Researcher: The binder covers a patch of helices, a strand and the N-terminal loop on a cyanobacterial addiction module antitoxin.

The target is: MPNESPLVNIDLSPESKRNLRDLAKRYRNIRSDIEPVIEQIQVGDFIGDRISGLGEEYRIYKVRVKNSNIQKGKSGGYRLIYQVESPTSVLLLTIYSKSDQEDLTANDILDIINQV

The starting minibinder, 65 residues long, is: MTEEEFQEILREKRDILLQIPALRKEGPEENAEEIRRLRARLRELDRRAAEGGYSPNESWYVDEQ

How do they meet?

Modeller: The binder's first helix lies against target Leu7, Gln42 and Val43, its second offers arginines to target Glu35 and Glu39, and its third reaches hydrophobic residues around target Leu20. All structures and binding outcomes here are computed predictions, with no experiment behind them.

Researcher: Take that design as the reference, which any better mutant replaces. Would L17K with S59K hurt its grip?

Modeller: Yes, predicted binding weakens. Binder Leu17 nestles against target Leu7, Glu39, Gln42 and Val43, while Ser59 only grazes the target. The mutant cannot be placed reliably, but a charge in the leucine's partly hydrophobic seat is a plausible problem.

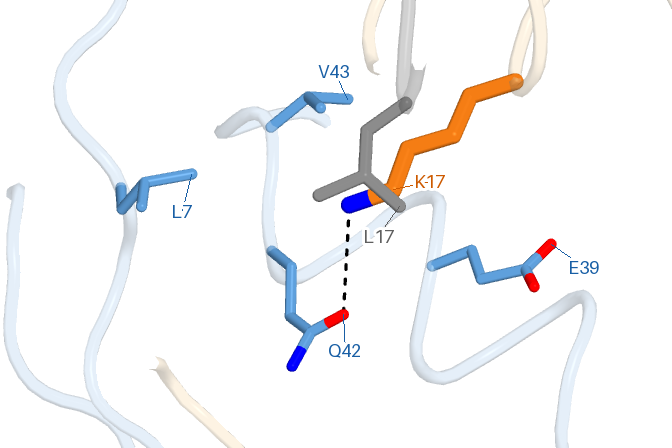
L17K beside target Leu7, Glu39, Gln42 and Val43, with the old side chain gray, the new one orange and target residues blue. These views use one predicted model apiece and draw its polar contacts as dashes; only those that persist from model to model count as bonds in the text.

Researcher: Does R43G with S59K leave affinity intact?

Modeller: Yes, predicted affinity is about the same, so the reference stays. Binder Arg43's salt bridge to target Glu35 goes, and the new lysine merely brushes target Ile10 and Leu12. That bridge seems dispensable, and tolerance of S59K here points to L17K in the previous loss.

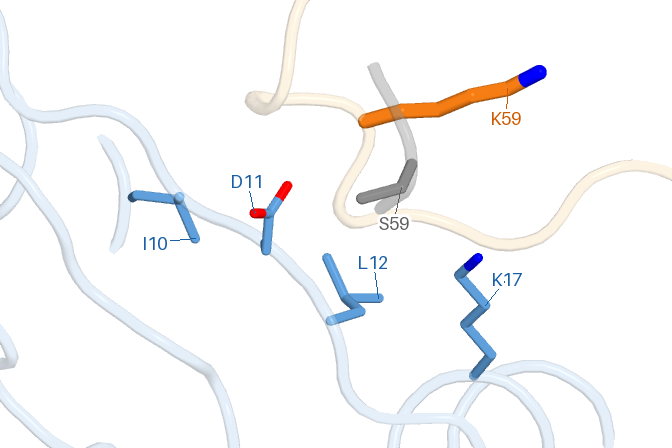
S59K beside target Ile10, Asp11, Leu12 and Lys17.

Researcher: Hypothetically, would S59F with D63F make binding worse or better?

Modeller: Better, by prediction, and both edits carry forward. The old residues contribute little contact. Binder Phe59 now meets target Leu12, Leu20, Ile34, Ile38 and Leu92, while binder Phe63, in the tail, covers target Ala24, Ile30, Arg31 and Ile34. Burying this largely nonpolar surface probably helps, though neither ring can take sole credit.

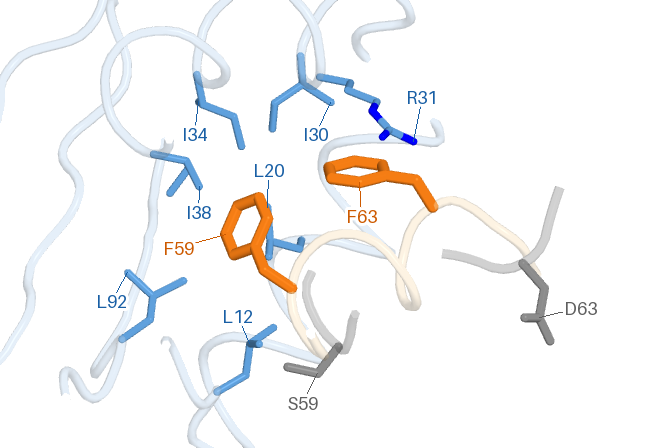
S59F and D63F among target Leu12, Leu20, Ile30, Arg31, Ile34, Ile38 and Leu92.

Researcher: Would R24I, E30A and E58R together hurt the grip?

Modeller: No, they are predicted to improve it, making a new reference. Binder Arg58 turns a like-charge approach to target Asp11 into a salt bridge. Binder Ile24 still touches target Pro36 but gives up the bridge to Glu39, and binder position 30 stays off the interface. The new charge pairing may help, but it is not isolated.

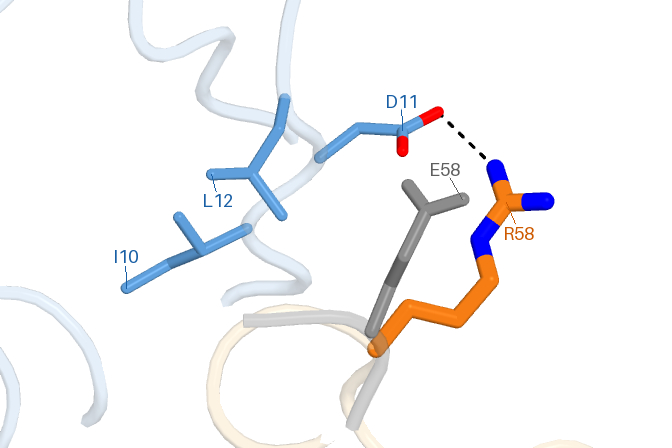
E58R beside target Ile10, Asp11 and Leu12.

Researcher: Does affinity survive S55G with F63D?

Modeller: No, predicted affinity drops sharply, and no dependable pose emerges. Binder Ser55 has no steady contact to lose, so suspicion falls on replacing the ring that covers target Ala24, Ile30 and Ile34 with a short, charged side chain.

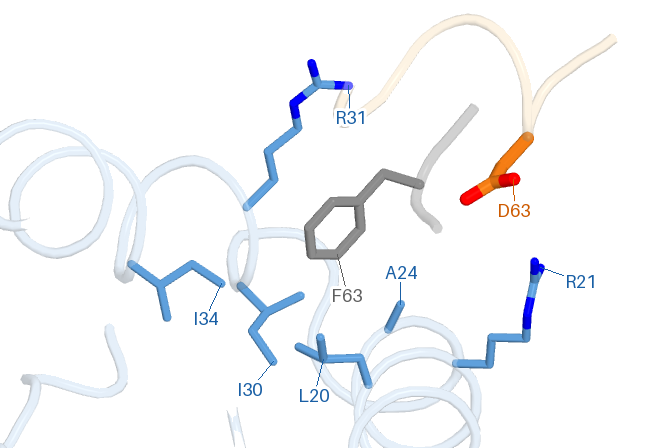
F63D, overlaid on the reference pose, near target Leu20, Ala24, Ile30, Arg31 and Ile34.

Researcher: Would R14N with L17W make binding worse or better?

Modeller: Far worse in the prediction, with the binder's placement uncertain. In the reference, binder Arg14 lies along target Asn3, Ser5 and Leu7 and hydrogen bonds to the Ser5 backbone. Asparagine may fall short of that loop, and tryptophan may crowd the leucine's seat.

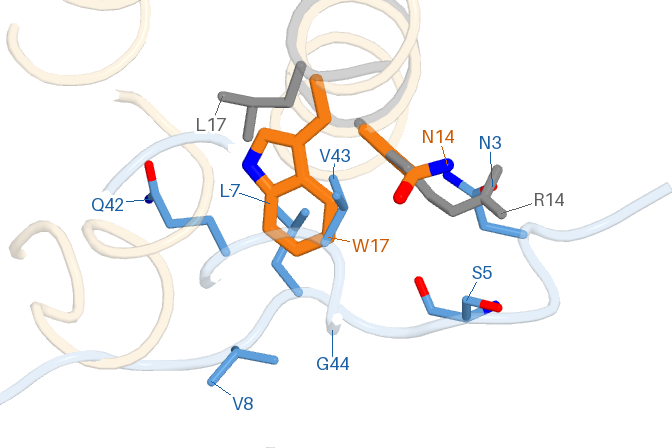
L17W and R14N, overlaid on the reference pose, near target Asn3, Ser5, Leu7, Gln42 and Val43.

Researcher: Would L17I with I24V loosen the binder's hold?

Modeller: Yes, it is expected to weaken greatly. Binder Leu17 sits against target Leu7 and Val43, and binder Ile24 against target Pro36. Branching closer to the backbone might spoil the first fit and shortening the second, but there is no trustworthy pose to explain so large a loss.

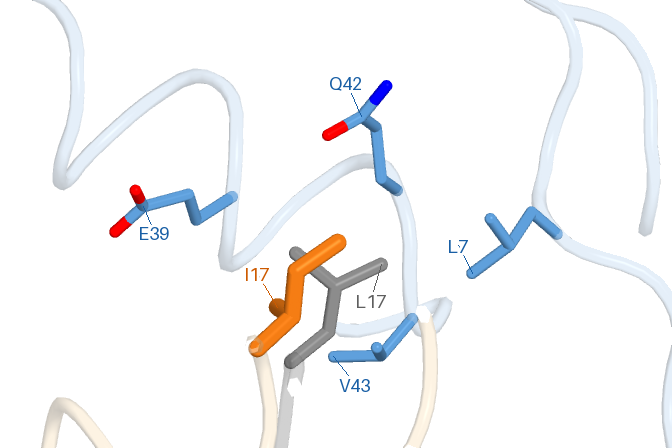
L17I beside target Leu7, Glu39, Gln42 and Val43.

Researcher: Does R14H with L18Y leave affinity intact?

Modeller: No, computed affinity drops. Binder His14 keeps the hydrogen bond to target Ser5 but loses Asn3, while binder Tyr18 adds target Met1 to the existing Val43 contact. Binder Leu17 loses target Val43, suggesting that the first helix sits less snugly.

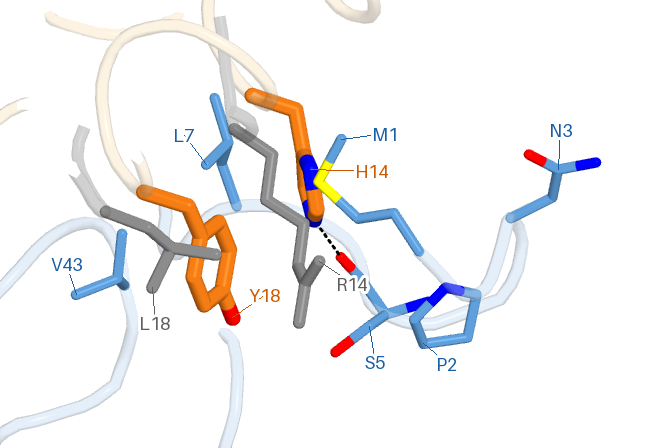
R14H and L18Y near target Met1, Asn3, Ser5, Leu7 and Val43.

Researcher: Would R39E with E64Q make this a worse binder or a better one?

Modeller: Much worse, as modelled, with no reliable placement. Binder Arg39 forms salt bridges with target Glu35 and Glu39, whereas binder Glu64 has no steady partner. A glutamate facing that acidic patch would probably be repelled.

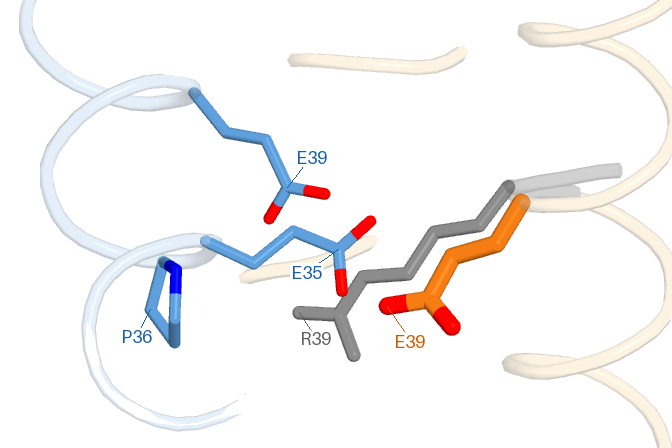
R39E, overlaid on the reference pose, near target Glu35, Pro36 and Glu39.

Researcher: Would P56F with R58E hurt the grip?

Modeller: No, predicted binding improves, and this becomes the reference. Where proline had no steady contact, binder Phe56 lies along target Leu7, Val8 and Asn9. Both new residues form backbone-to-backbone hydrogen bonds with target Ile10. Binder Glu58 also bonds to the target's Leu12 backbone and pairs with its Lys17, which may offset facing Asp11 with a like charge again. Proline lacks a backbone NH, so removing it could ease pairing with the strand.

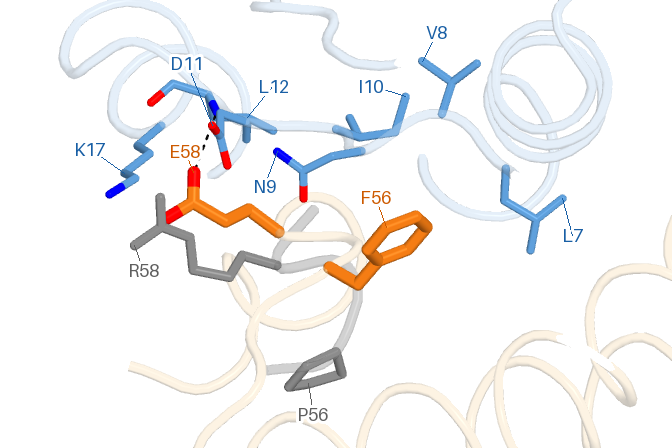
R58E and P56F along target Leu7 through Leu12 and Lys17.

Researcher: Does R14S with N57Y preserve affinity?

Modeller: No, predicted affinity falls steeply, and the pose is unresolved. Serine probably cannot reach target Ser5 and Leu7 as binder Arg14 does. Binder Asn57 skims target Ile10 and Gln42, where tyrosine might be too bulky.

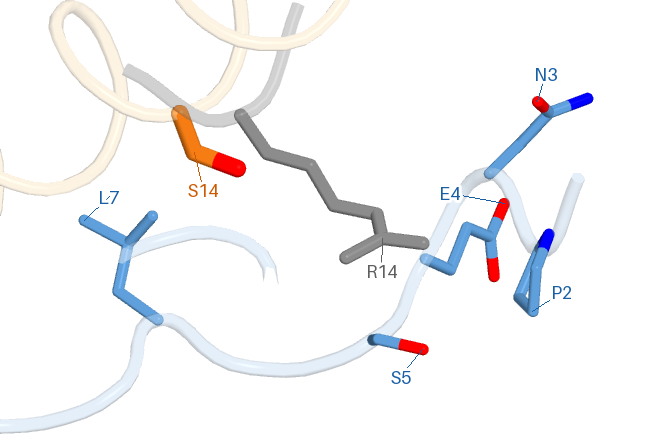
R14S near target Pro2, Asn3, Glu4, Ser5 and Leu7.

Researcher: Hypothetically, is binding worse or better with E58F and F59D?

Modeller: Far worse, by prediction. Binder Phe58 touches target Ile10, Leu12 and Ile38 but forfeits the glutamate's hydrogen bonds and salt bridge. Binder Asp59 abandons the ring's contacts with target Leu20, Arg31, Ile34 and Ile38. The polar and nonpolar side chains seem to be the wrong way round for this surface.

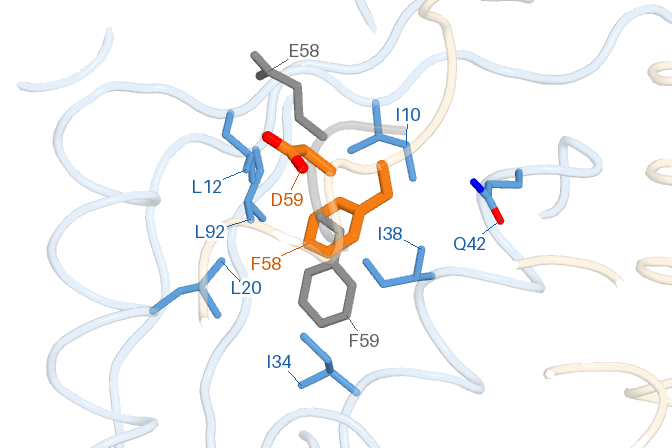
E58F and F59D among target Ile10, Leu12, Leu20, Ile34 and Ile38.

Researcher: Would L17F, S55Q and F56H hurt the grip?

Modeller: Yes, modelled binding weakens greatly. Binder Phe17 holds none of the leucine's contacts, and binder Arg14 loses its bond to target Ser5. Binder His56 keeps the backbone bond to target Ile10 but sheds Leu7 and Val8, while binder Gln55 finds no steady partner. The larger ring at binder position 17 may dislodge the first helix.

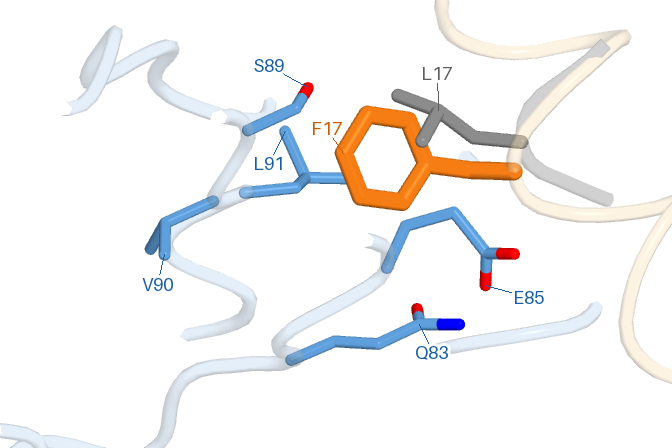
L17F, with the reference binder overlaid on the mutant's pose, near target Gln83, Glu85, Ser89, Val90 and Leu91.

Researcher: Does R14T with N57T leave affinity intact?

Modeller: No, a large drop is predicted. Binder Thr14 still touches target Leu7 but loses the bond to Ser5. Binder Thr57 gains a hydrogen bond to target Gln42, yet its neighbour Phe56 loses backbone pairing with target Ile10. Either loss could matter.

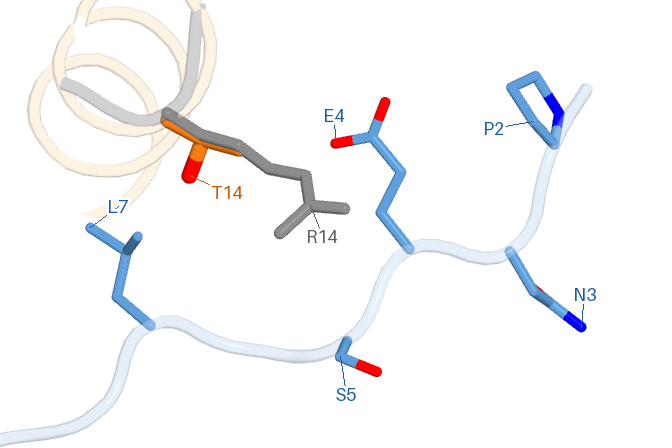
R14T near target Pro2, Asn3, Glu4, Ser5 and Leu7.

Researcher: Would F6L with W60Y make binding worse or better?

Modeller: Better, as computed, so both edits are kept. Binder position 6 has no steady contact either way. Binder Tyr60 trades tryptophan's packing against target Arg31 and Glu35 for a backbone hydrogen bond to Arg31, and binder Phe56 loses packing. These contacts do not explain the gain.

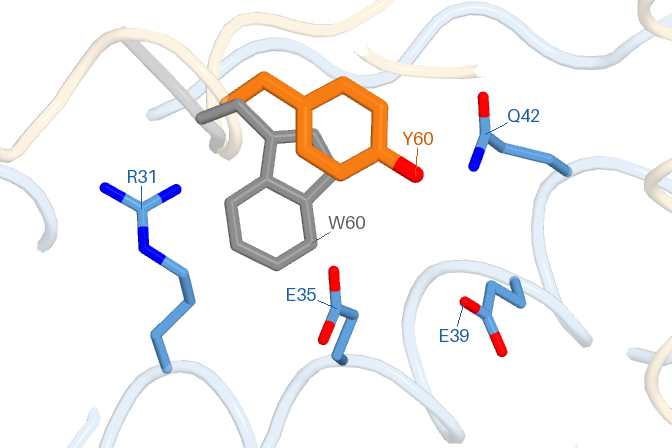
W60Y near target Arg31, Glu35, Glu39 and Gln42.

Researcher: Would L23A with F59T weaken the hold?

Modeller: No, predicted binding holds steady, and the reference stays. Binder position 23 is off the interface. Binder Thr59 touches target Leu12 and Leu20, giving up Arg31, Ile34 and Ile38. Binder Phe63 picks up target Ile34, perhaps compensating for the missing ring.

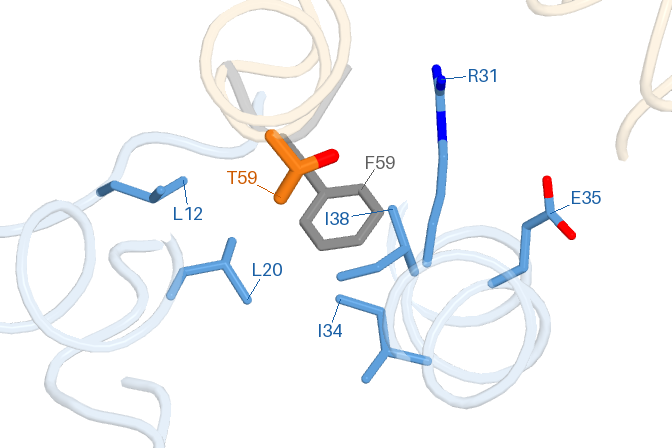
F59T among target Leu12, Leu20, Arg31, Ile34 and Ile38.

Researcher: Does L10E with K13M leave affinity unchanged?

Modeller: No, predicted affinity actually increases, and the mutant becomes the reference. Binder Leu10 only grazes target Leu7, whereas glutamate rests against it and hydrogen bonds to its backbone. Binder Met13 keeps contact with target Leu7 but drops lysine's bond to target Gln42, which binder Asn57 and Tyr60 now engage. The rearranged hydrogen bonds may account for the gain.

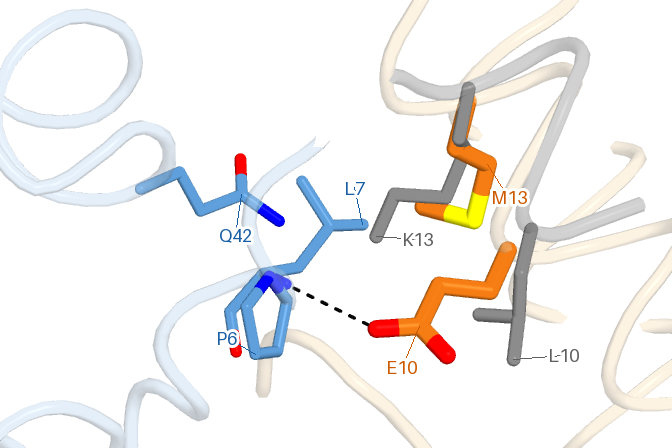
K13M and L10E beside target Pro6, Leu7 and Gln42.

Researcher: Would R14Q with F59D make binding worse or better?

Modeller: Far worse in the prediction, with no convincing pose. Binder Arg14 now pairs with target Glu4 as well as bonding to Ser5, and neutral glutamine cannot make that salt bridge. Aspartate would put charge against target Leu20, Ile34 and Ile38. Either edit could be responsible.

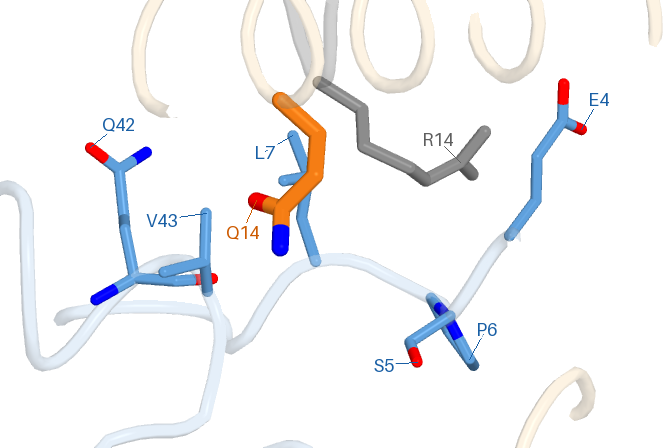
R14Q, overlaid on the reference pose, near target Glu4, Ser5, Pro6 and Leu7.

Researcher: Would N57G with Y60F hurt the grip?

Modeller: Yes, predicted binding weakens, so the reference stands. Both edits remove side-chain groups suited to hydrogen bonding with target Gln42. Binder Gly57 makes a backbone bond to target Asn9 instead, and binder Phe60 only skims target Gln42, suggesting that the lost polar contacts are useful.

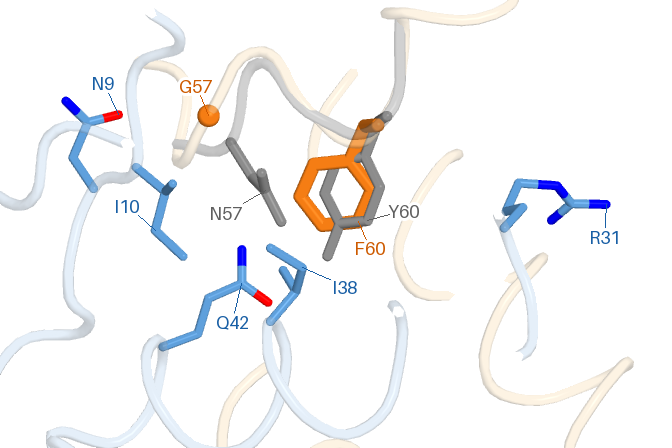
N57G and Y60F near target Asn9, Ile10, Arg31, Ile38 and Gln42.

Researcher: Which design is best overall?

Modeller: The current reference, predicted to bind far better than the start and with a confidently modelled interface. It carries F6L, L10E, K13M, R24I, E30A, P56F, S59F, W60Y and D63F.

Its sequence is: MTEEELQEIEREMRDILLQIPALIKEGPEANAEEIRRLRARLRELDRRAAEGGYSFNEFYYVFEQ

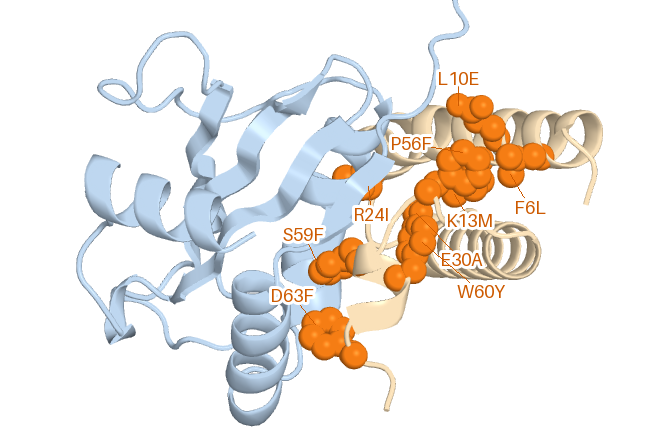
The whole final complex, with the target pale blue, the binder pale orange and side chains that differ from the start as orange spheres.

Researcher: What does this target want from a binder?

Modeller: On the first helix, the predictions favor a long, positive Arg14 reaching target Glu4 and Ser5, and Leu17 fitted against target Leu7 and Val43. Every mutant replacing either fares worse, though always with other edits present. Binder Glu10 and Met13 are favored together around target Leu7. On the second helix, Arg39 suits the target's acidic Glu35 and Glu39.

Further along, they favor binder Phe56 and Glu58 pairing with the backbone of target Ile10, and polar binder Asn57 and Tyr60 bonding to target Gln42. The preferred charge at binder position 58 appears to depend on its neighbours. Binder Phe59 and Phe63 cover the hydrophobic surface around target Leu20, although threonine is tolerated in place of Phe59.

The predictions argue against acidic side chains at binder positions 39, 59 and 63, against shortening binder Arg14, and against changing the charge, bulk or branching of binder Leu17.